# Side-chain requirements of a minibinder against archaeal adenylosuccinate synthetase

The site considered here, on an archaeal adenylosuccinate synthetase, poses a mixed chemical problem. It presents a strand edge whose backbone needs hydrogen-bond partners, nonpolar side chains that favor burial, and charged groups that are costly to remove from water. An 86-residue minibinder had to accommodate all three. All structures and binding outcomes described here were computed rather than measured.

Target sequence: MTSKDVCAAAICSDVGLGPKKVNEVILVFKSFITRVGEGPLENELSLEEIEKRNLKEFGSVTGRLRRVAPFNFNLAKRAIMLNSATSIALTKLDILFPEAKGIREYKELPSKAKEFVEEIEKRLKIPVTYIGTGPDAFDMIDRRYDH

Starting binder sequence: DDDDEVETFSPDDPETGVEFRMESTEDEDGDTAILYVAKPRGGRIIVIAADLGDEEIDTDDEDLEEEYEEEFEDLRNLLWRISRRQ

Structure prediction before any mutation:
Amino acid sequence: MTSKDVCAAAICSDVGLGPKKVNEVILVFKSFITRVGEGPLENELSLEEIEKRNLKEFGSVTGRLRRVAPFNFNLAKRAIMLNSATSIALTKLDILFPEAKGIREYKELPSKAKEFVEEIEKRLKIPVTYIGTGPDAFDMIDRRYDH
Amino acid sequence: DDDDEVETFSPDDPETGVEFRMESTEDEDGDTAILYVAKPRGGRIIVIAADLGDEEIDTDDEDLEEEYEEEFEDLRNLLWRISRRQ
């Protein structure tokens, strides 16, 4: 979460929905952090490391190269607490692990990608239910009904 | 399911099968978060929340979606996916 405590309660208020009516709260995280603006970024990658890992991204409007950092467990824990999150959707796993691109079944993920997902689940203590493995609508692992 | 009072922008969306869907963007001086409320047909009410980044960028709403086009596409794909099992 950034400069404000943006949370699920805000949209409940906007649409007139009682908070007890919400059954699930899904937080969406990219597999890595990108940032355009200035300021501190914990464990920020050097340009050399960004290029080596093929993590370059540019803002389409700003034209600026996005700064990159690894997934931040402390920020994720705060977001989970503020939203009472019940599960995670983890996106762009294929950018972090190119061998995951286009995979649609969890068991087919490369071992390093599985280890990353499992570390997130272990440390954040809620499931990673959806995993994005590409830009296509079908490039998503759906674990709602898997083990 | 009991949320007949919630306004939706696509109550009869045949592509997603979602009975209602509302979205809100809080974009104030680098506070870029996207929130959806979805109720798949016959399903549970789900809030989806995404924080696009920890940055202050000077862009308006139209430019925001273009700036984060790939992230918005990921969110749309997720919403489509959650609607399919109900």

Each mutant carried one replacement in the binder and was compared with the parent, the best design up to that point.

## 1. Glu56Gln

Glu56, in a binder loop, had no persistent contact with the target. In the computational screen, Glu56Gln was predicted to leave binding essentially unchanged. The glutamine only grazed target Gly37, suggesting that this charge mattered little in the starting design, which remained the parent.

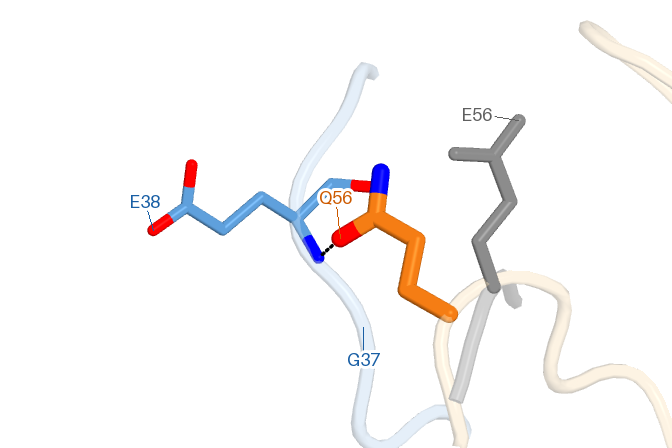
Glu56Gln near target Gly37 and Glu38, with the old side chain gray, the new one orange and target residues blue, as in all close-ups. Only one of the repeated predictions is pictured each time, with dashes for its possible hydrogen bonds; a bond that most other predictions lack is treated as absent in the text.

## 2. Glu71Ile

Glu71, in the binder's helix, formed salt bridges with target Lys30 and Arg66 while lying near the like-charged target Glu57. Glu71Ile probably impaired binding severely, according to the prediction. Isoleucine held no lasting contact, and the binder shifted on the target. A hydrocarbon cannot compensate two positive charges, which likely explains the loss.

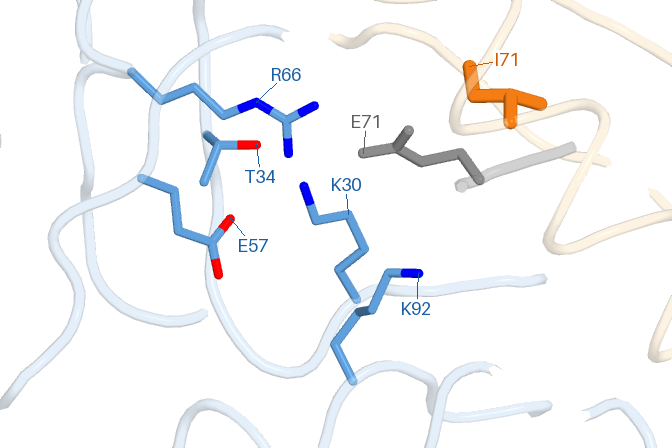
Glu71Ile with target Lys30, Glu57 and Arg66.

## 3. Ile46Lys

Ile46, on the binder's third strand, lay against target Glu24 and Ile26. The Ile46Lys form was predicted to grip the target less tightly. Lysine still touched Glu24 but lost Ile26 and brought its charge near target Arg144. Poorer nonpolar packing and repulsion may both have contributed.

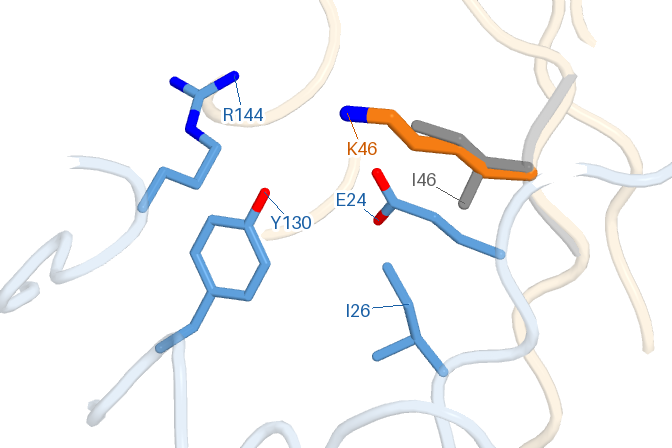
Ile46Lys with target Glu24, Ile26 and Arg144.

## 4. Glu71His

This replacement returned to the helical glutamate that bridged target Lys30 and Arg66. Glu71His was flagged for a possible large loss of predicted affinity. Histidine rested against Lys30 but formed neither salt bridge, and the binder again shifted. Since polar and nonpolar substitutes fared alike, the negative charge appeared to be what mattered.

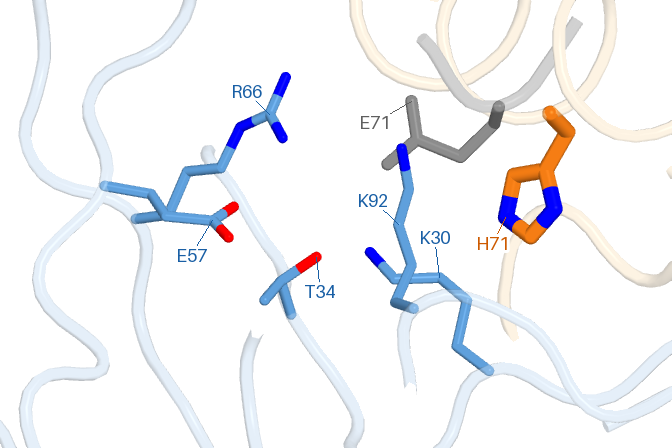
Glu71His with target Lys30, Glu57 and Arg66.

## 5. Glu66Val

Binder Glu66, in the loop preceding the helix, touched target Val61. The computed effect of Glu66Val on binding was unfavorable. Valine kept that contact, although binder Asp63 lost its own with Val61 and binder Arg44 lost a hydrogen bond to target Asn23. The local contacts did not explain the result; a branched side chain may have suited the loop's conformation poorly.

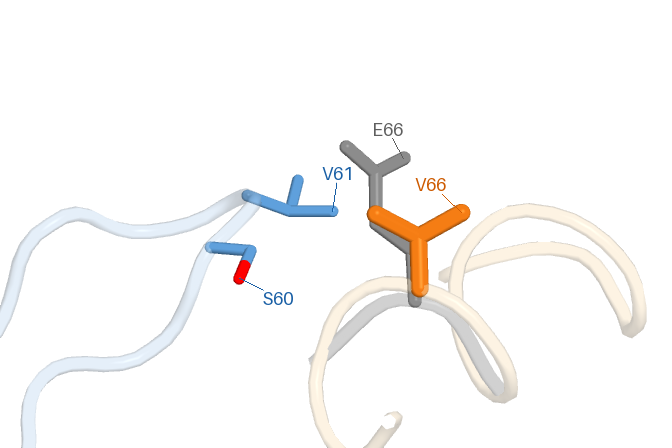
Glu66Val with target Ser60 and Val61.

## 6. Glu26Val

Binder Glu26, a loop residue, leaned on target Val6. The screen predicted that Glu26Val would leave binding about the same. Valine made no sustained contact, so the original one was apparently dispensable.

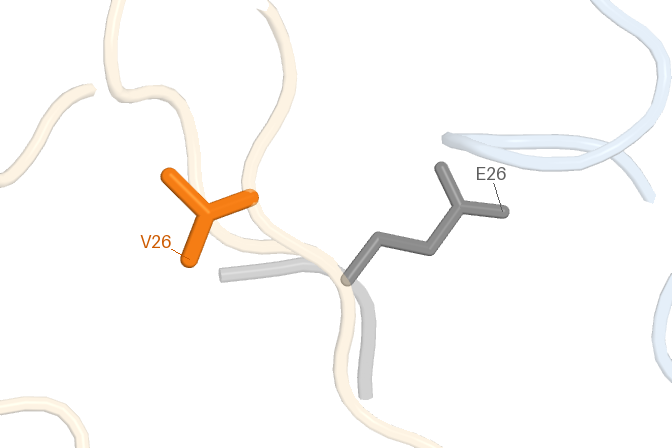
Glu26Val, with the old binder overlaid on the new pose and no target residue near enough to draw.

## 7. Asp3Asn

Asp3, near the binder's amino terminus, did not engage the target. Asp3Asn probably made no difference to modelled binding. Asparagine likewise stayed clear, presumably leaving the lost charge without consequence for the interface.

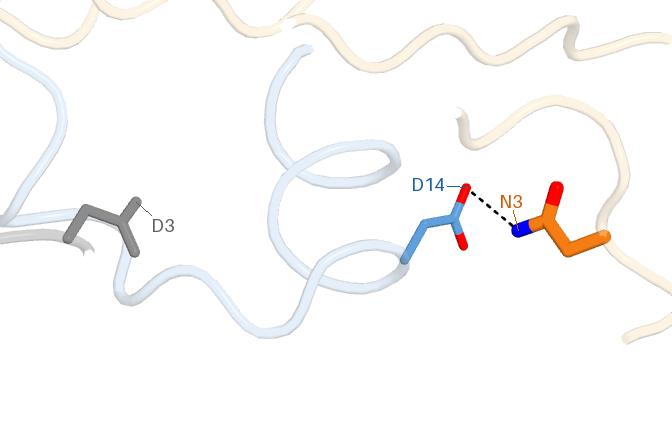
Asp3Asn with target Asp14, the old binder overlaid on the new pose.

## 8. Arg84Tyr

Binder Arg84, just beyond the helix, lacked a stable target contact. The Arg84Tyr form was expected to hold the target about as tightly as the parent. Tyrosine found no partner either, and an aromatic ring likely offers little without a surface to cover.

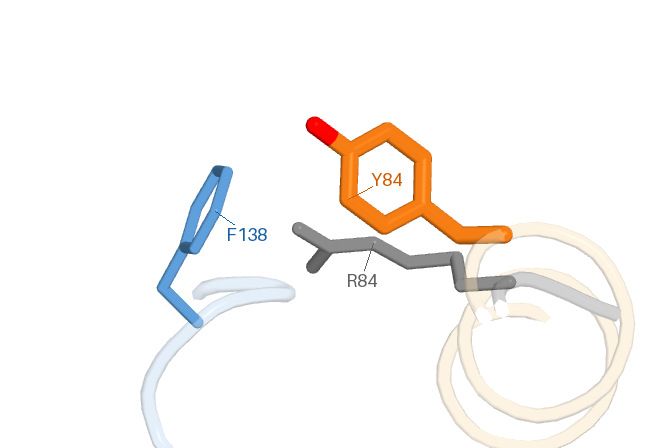
Arg84Tyr with target Phe138.

## 9. Glu55Gly

Glu55, in the loop after the binder's third strand, lay against target Arg35 and Val36. The prediction for Glu55Gly indicated a possible affinity gain, and this mutant became the parent. Glycine only brushed Arg35 and Gly37, but binder Asp31 gained a salt bridge to Arg35. Removing the side chain may have freed that arginine for another partner, or let the loop settle more comfortably.

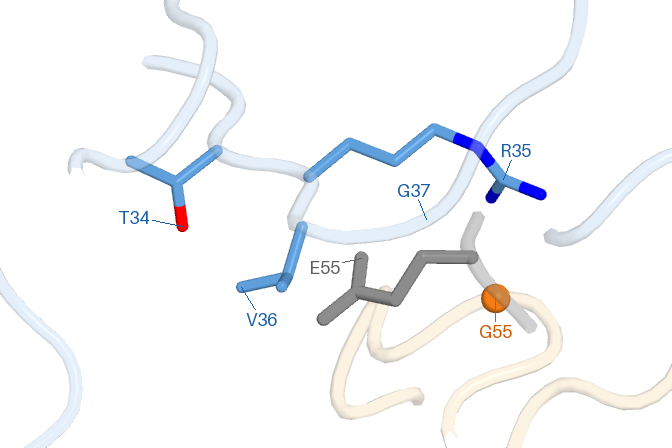
Glu55Gly with target Thr34, Arg35, Val36 and Gly37.

## 10. Arg81Thr

Arg81, in the binder's helix, covered target Tyr130, Met140 and Asp142 and hydrogen-bonded to the backbone of target Ala137. The computed effect of Arg81Thr was neutral, so the Gly55 parent was retained. Threonine lost the Ala137 bond but kept all three packing contacts and a main-chain hydrogen bond to target Arg144. The long, charged side chain therefore seemed unnecessary.

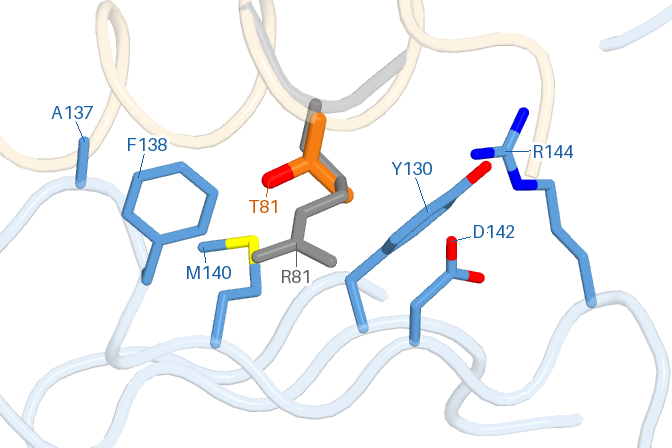
Arg81Thr with target Tyr130, Ala137, Met140, Asp142 and Arg144.

## 11. Asp27Asn

Asp27, in a binder loop, made only glancing contact with target Ser3 and Asp5. In the screen, Asp27Asn was predicted to have little effect on binding. Asparagine still skimmed Ser3. Any repulsion from Asp5 had presumably been too weak for its removal to help.

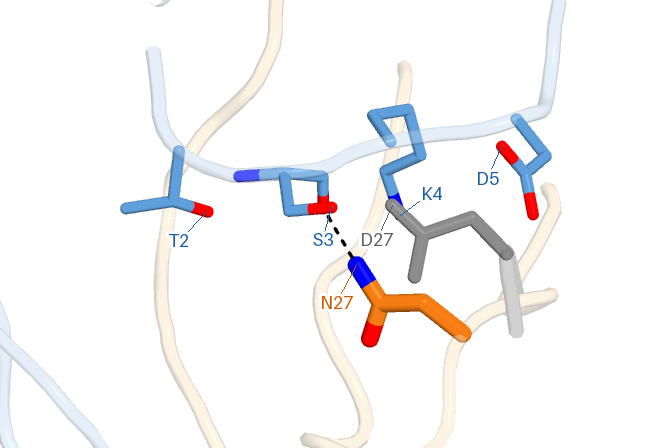
Asp27Asn with target Ser3, Lys4 and Asp5.

## 12. Val47Tyr

Binder Val47, on the third strand, nestled against target Ala8, Ile11 and Val22, while its backbone paired with target Glu24 and Ile26. Val47Tyr probably weakened binding greatly, the models indicated. Tyrosine preserved the pairing, lost Val22 and reached target Cys7, Val25 and Asn83, hydrogen-bonding to the last. Elsewhere, binder Gly53 and Ile57 lost their hold on target Val36. The ring was likely too large for this recess, and its additional contacts did not compensate.

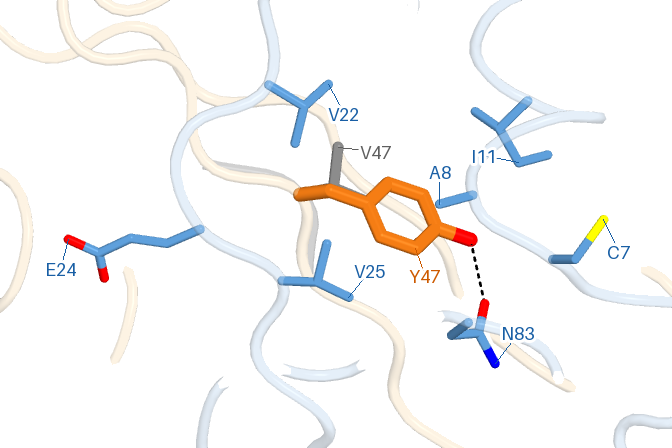
Val47Tyr with target Cys7, Ala8, Ile11, Val22, Val25 and Asn83.

## 13. Asp54Pro

Binder Asp54, beside the new glycine, lightly touched target Val36 and Gly37. The Asp54Pro form was predicted to bind less tightly. Proline met target Arg35 through packing and a backbone hydrogen bond, but binder Asp31 lost its salt bridge to Arg35, and binder Gly53 its backbone pairing with Val36. Proline's restricted geometry may have disturbed the loop arrangement supporting both.

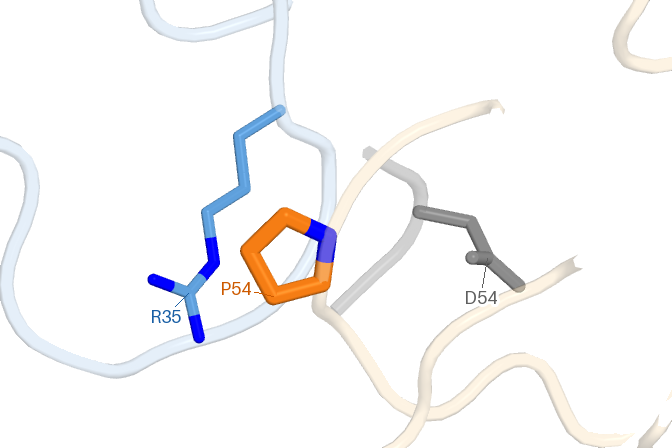
Asp54Pro with target Arg35, the old binder overlaid on the new pose.

## 14. Gln86Tyr

Gln86, the binder's last residue, scarcely reached target Tyr145. Gln86Tyr registered as a possible neutral change in predicted affinity. Tyrosine lay against target Arg144, but a contact at a presumably mobile chain end may contribute little.

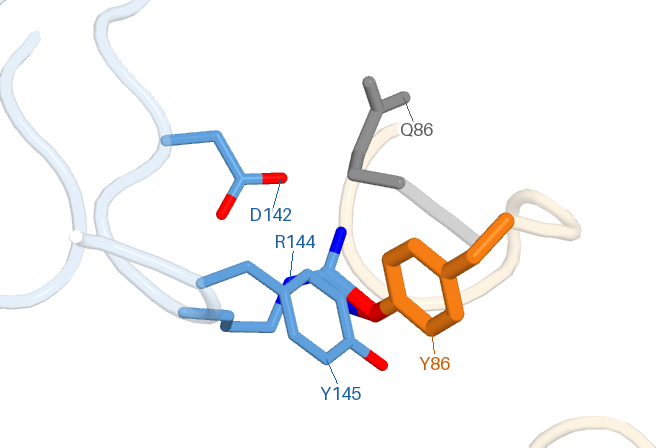
Gln86Tyr with target Asp142, Arg144 and Tyr145.

## 15. Tyr36Gln

Tyr36, on the binder's second strand, had marginal contact with target Ile11. The modelled effect of Tyr36Gln on binding was neutral. Glutamine touched Ile11 just as lightly, suggesting that the flanking binder residues Leu35 and Val37 did the packing there.

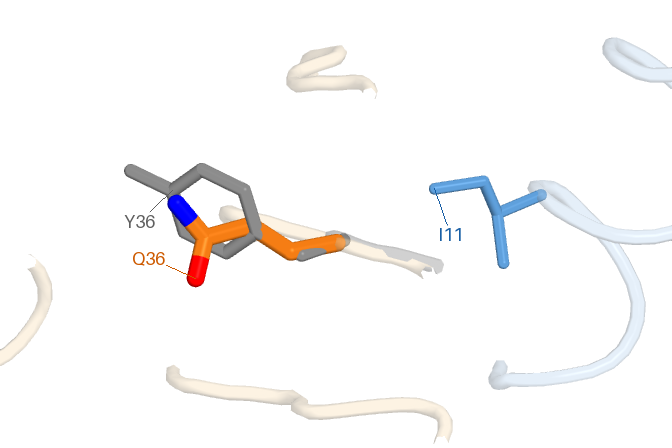
Tyr36Gln with target Ile11.

## 16. Asp51Arg

Asp51, on the binder's third strand, had no consistent target contact in this parent. The screen predicted that Asp51Arg would leave binding largely unaltered. Arginine formed a salt bridge with target Asp5, while the one between binder Glu70 and target Lys92 disappeared. The two may have offset each other, or the new pair may have been worth little.

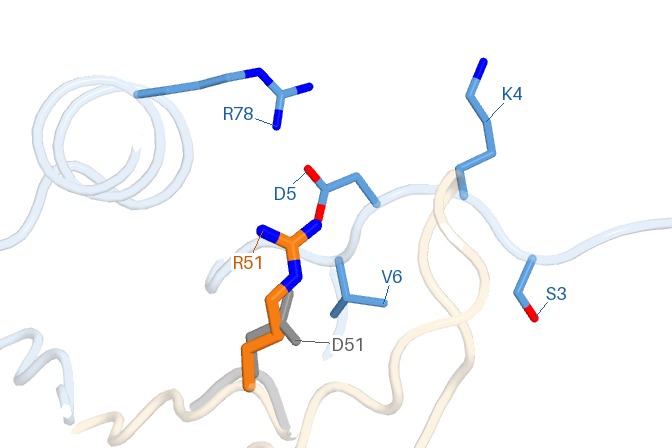
Asp51Arg with target Ser3, Asp5 and Val6.

## 17. Glu56Gln

The first replacement was repeated in the Gly55 parent, where binder Glu56 just touched target Gly37. Here Glu56Gln probably improved binding, by the computed comparison, and it was kept. Glutamine itself had no persistent contact. On the binder's first strand, Phe20 gained contact with target Val15, and Met22 with target Ala10 and Ile11. Binder Arg21 and Val37 left Val15, and binder Glu23 no longer lay near the like-charged target Asp14. Contacts at position 56 did not explain the gain, which may have reflected an indirect adjustment that depended on Gly55.

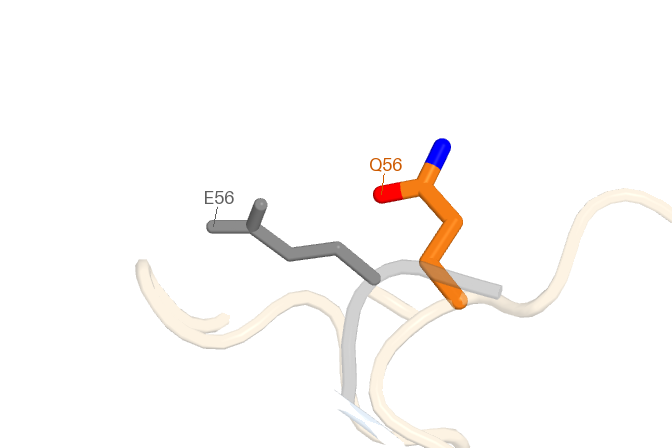
Glu56Gln, with no target residue near enough to draw.

## What the target asks of a binder

The best design combined Glu55Gly and Glu56Gln. It was predicted to bind better than the starting design, through a confidently modelled interface.

Final binder sequence: DDDDEVETFSPDDPETGVEFRMESTEDEDGDTAILYVAKPRGGRIIVIAADLGDGQIDTDDEDLEEEYEEEFEDLRNLLWRISRRQ

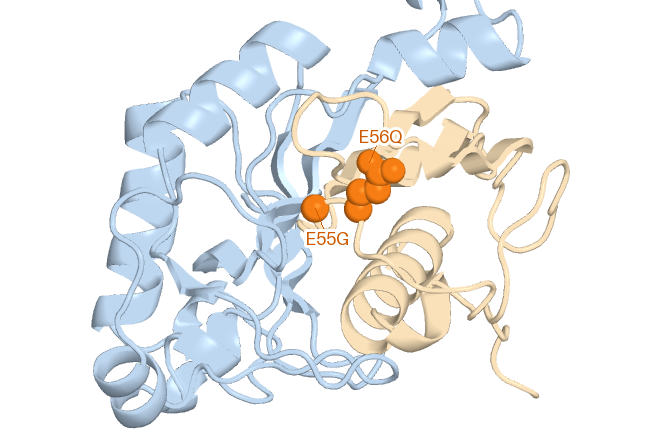
The final complex, with the target pale blue, the binder pale orange and the side chains that differ from the start as orange spheres.

The predictions favored a binder whose residues 45 to 49 paired, backbone to backbone, with the target's strand edge from Asn23 to Val28. On that strand they favored a nonpolar side chain at position 46, against target Ile26, and a compact one at position 47, among target Ala8, Ile11 and Val22. In the helix they strongly favored a carboxylate at position 71, facing target Lys30 and Arg66. Binder Glu67 hydrogen-bonded to target Ser60 through Thr62, Asp74 paired with target Lys92, and Leu78 covered target Tyr130 and Met140, although these three binder positions were never varied.

In the loop facing target Arg35 and Val36, the predictions favored glycine at binder position 55 and, alongside it, glutamine at 56. Binder position 81 and the peripheral positions tolerated the replacements tried, and new contacts at the margins brought no predicted benefit. The changes to avoid were loss of the negative charge at 71, a bulky ring at 47, a positive charge at 46, proline at 54 and valine at 66.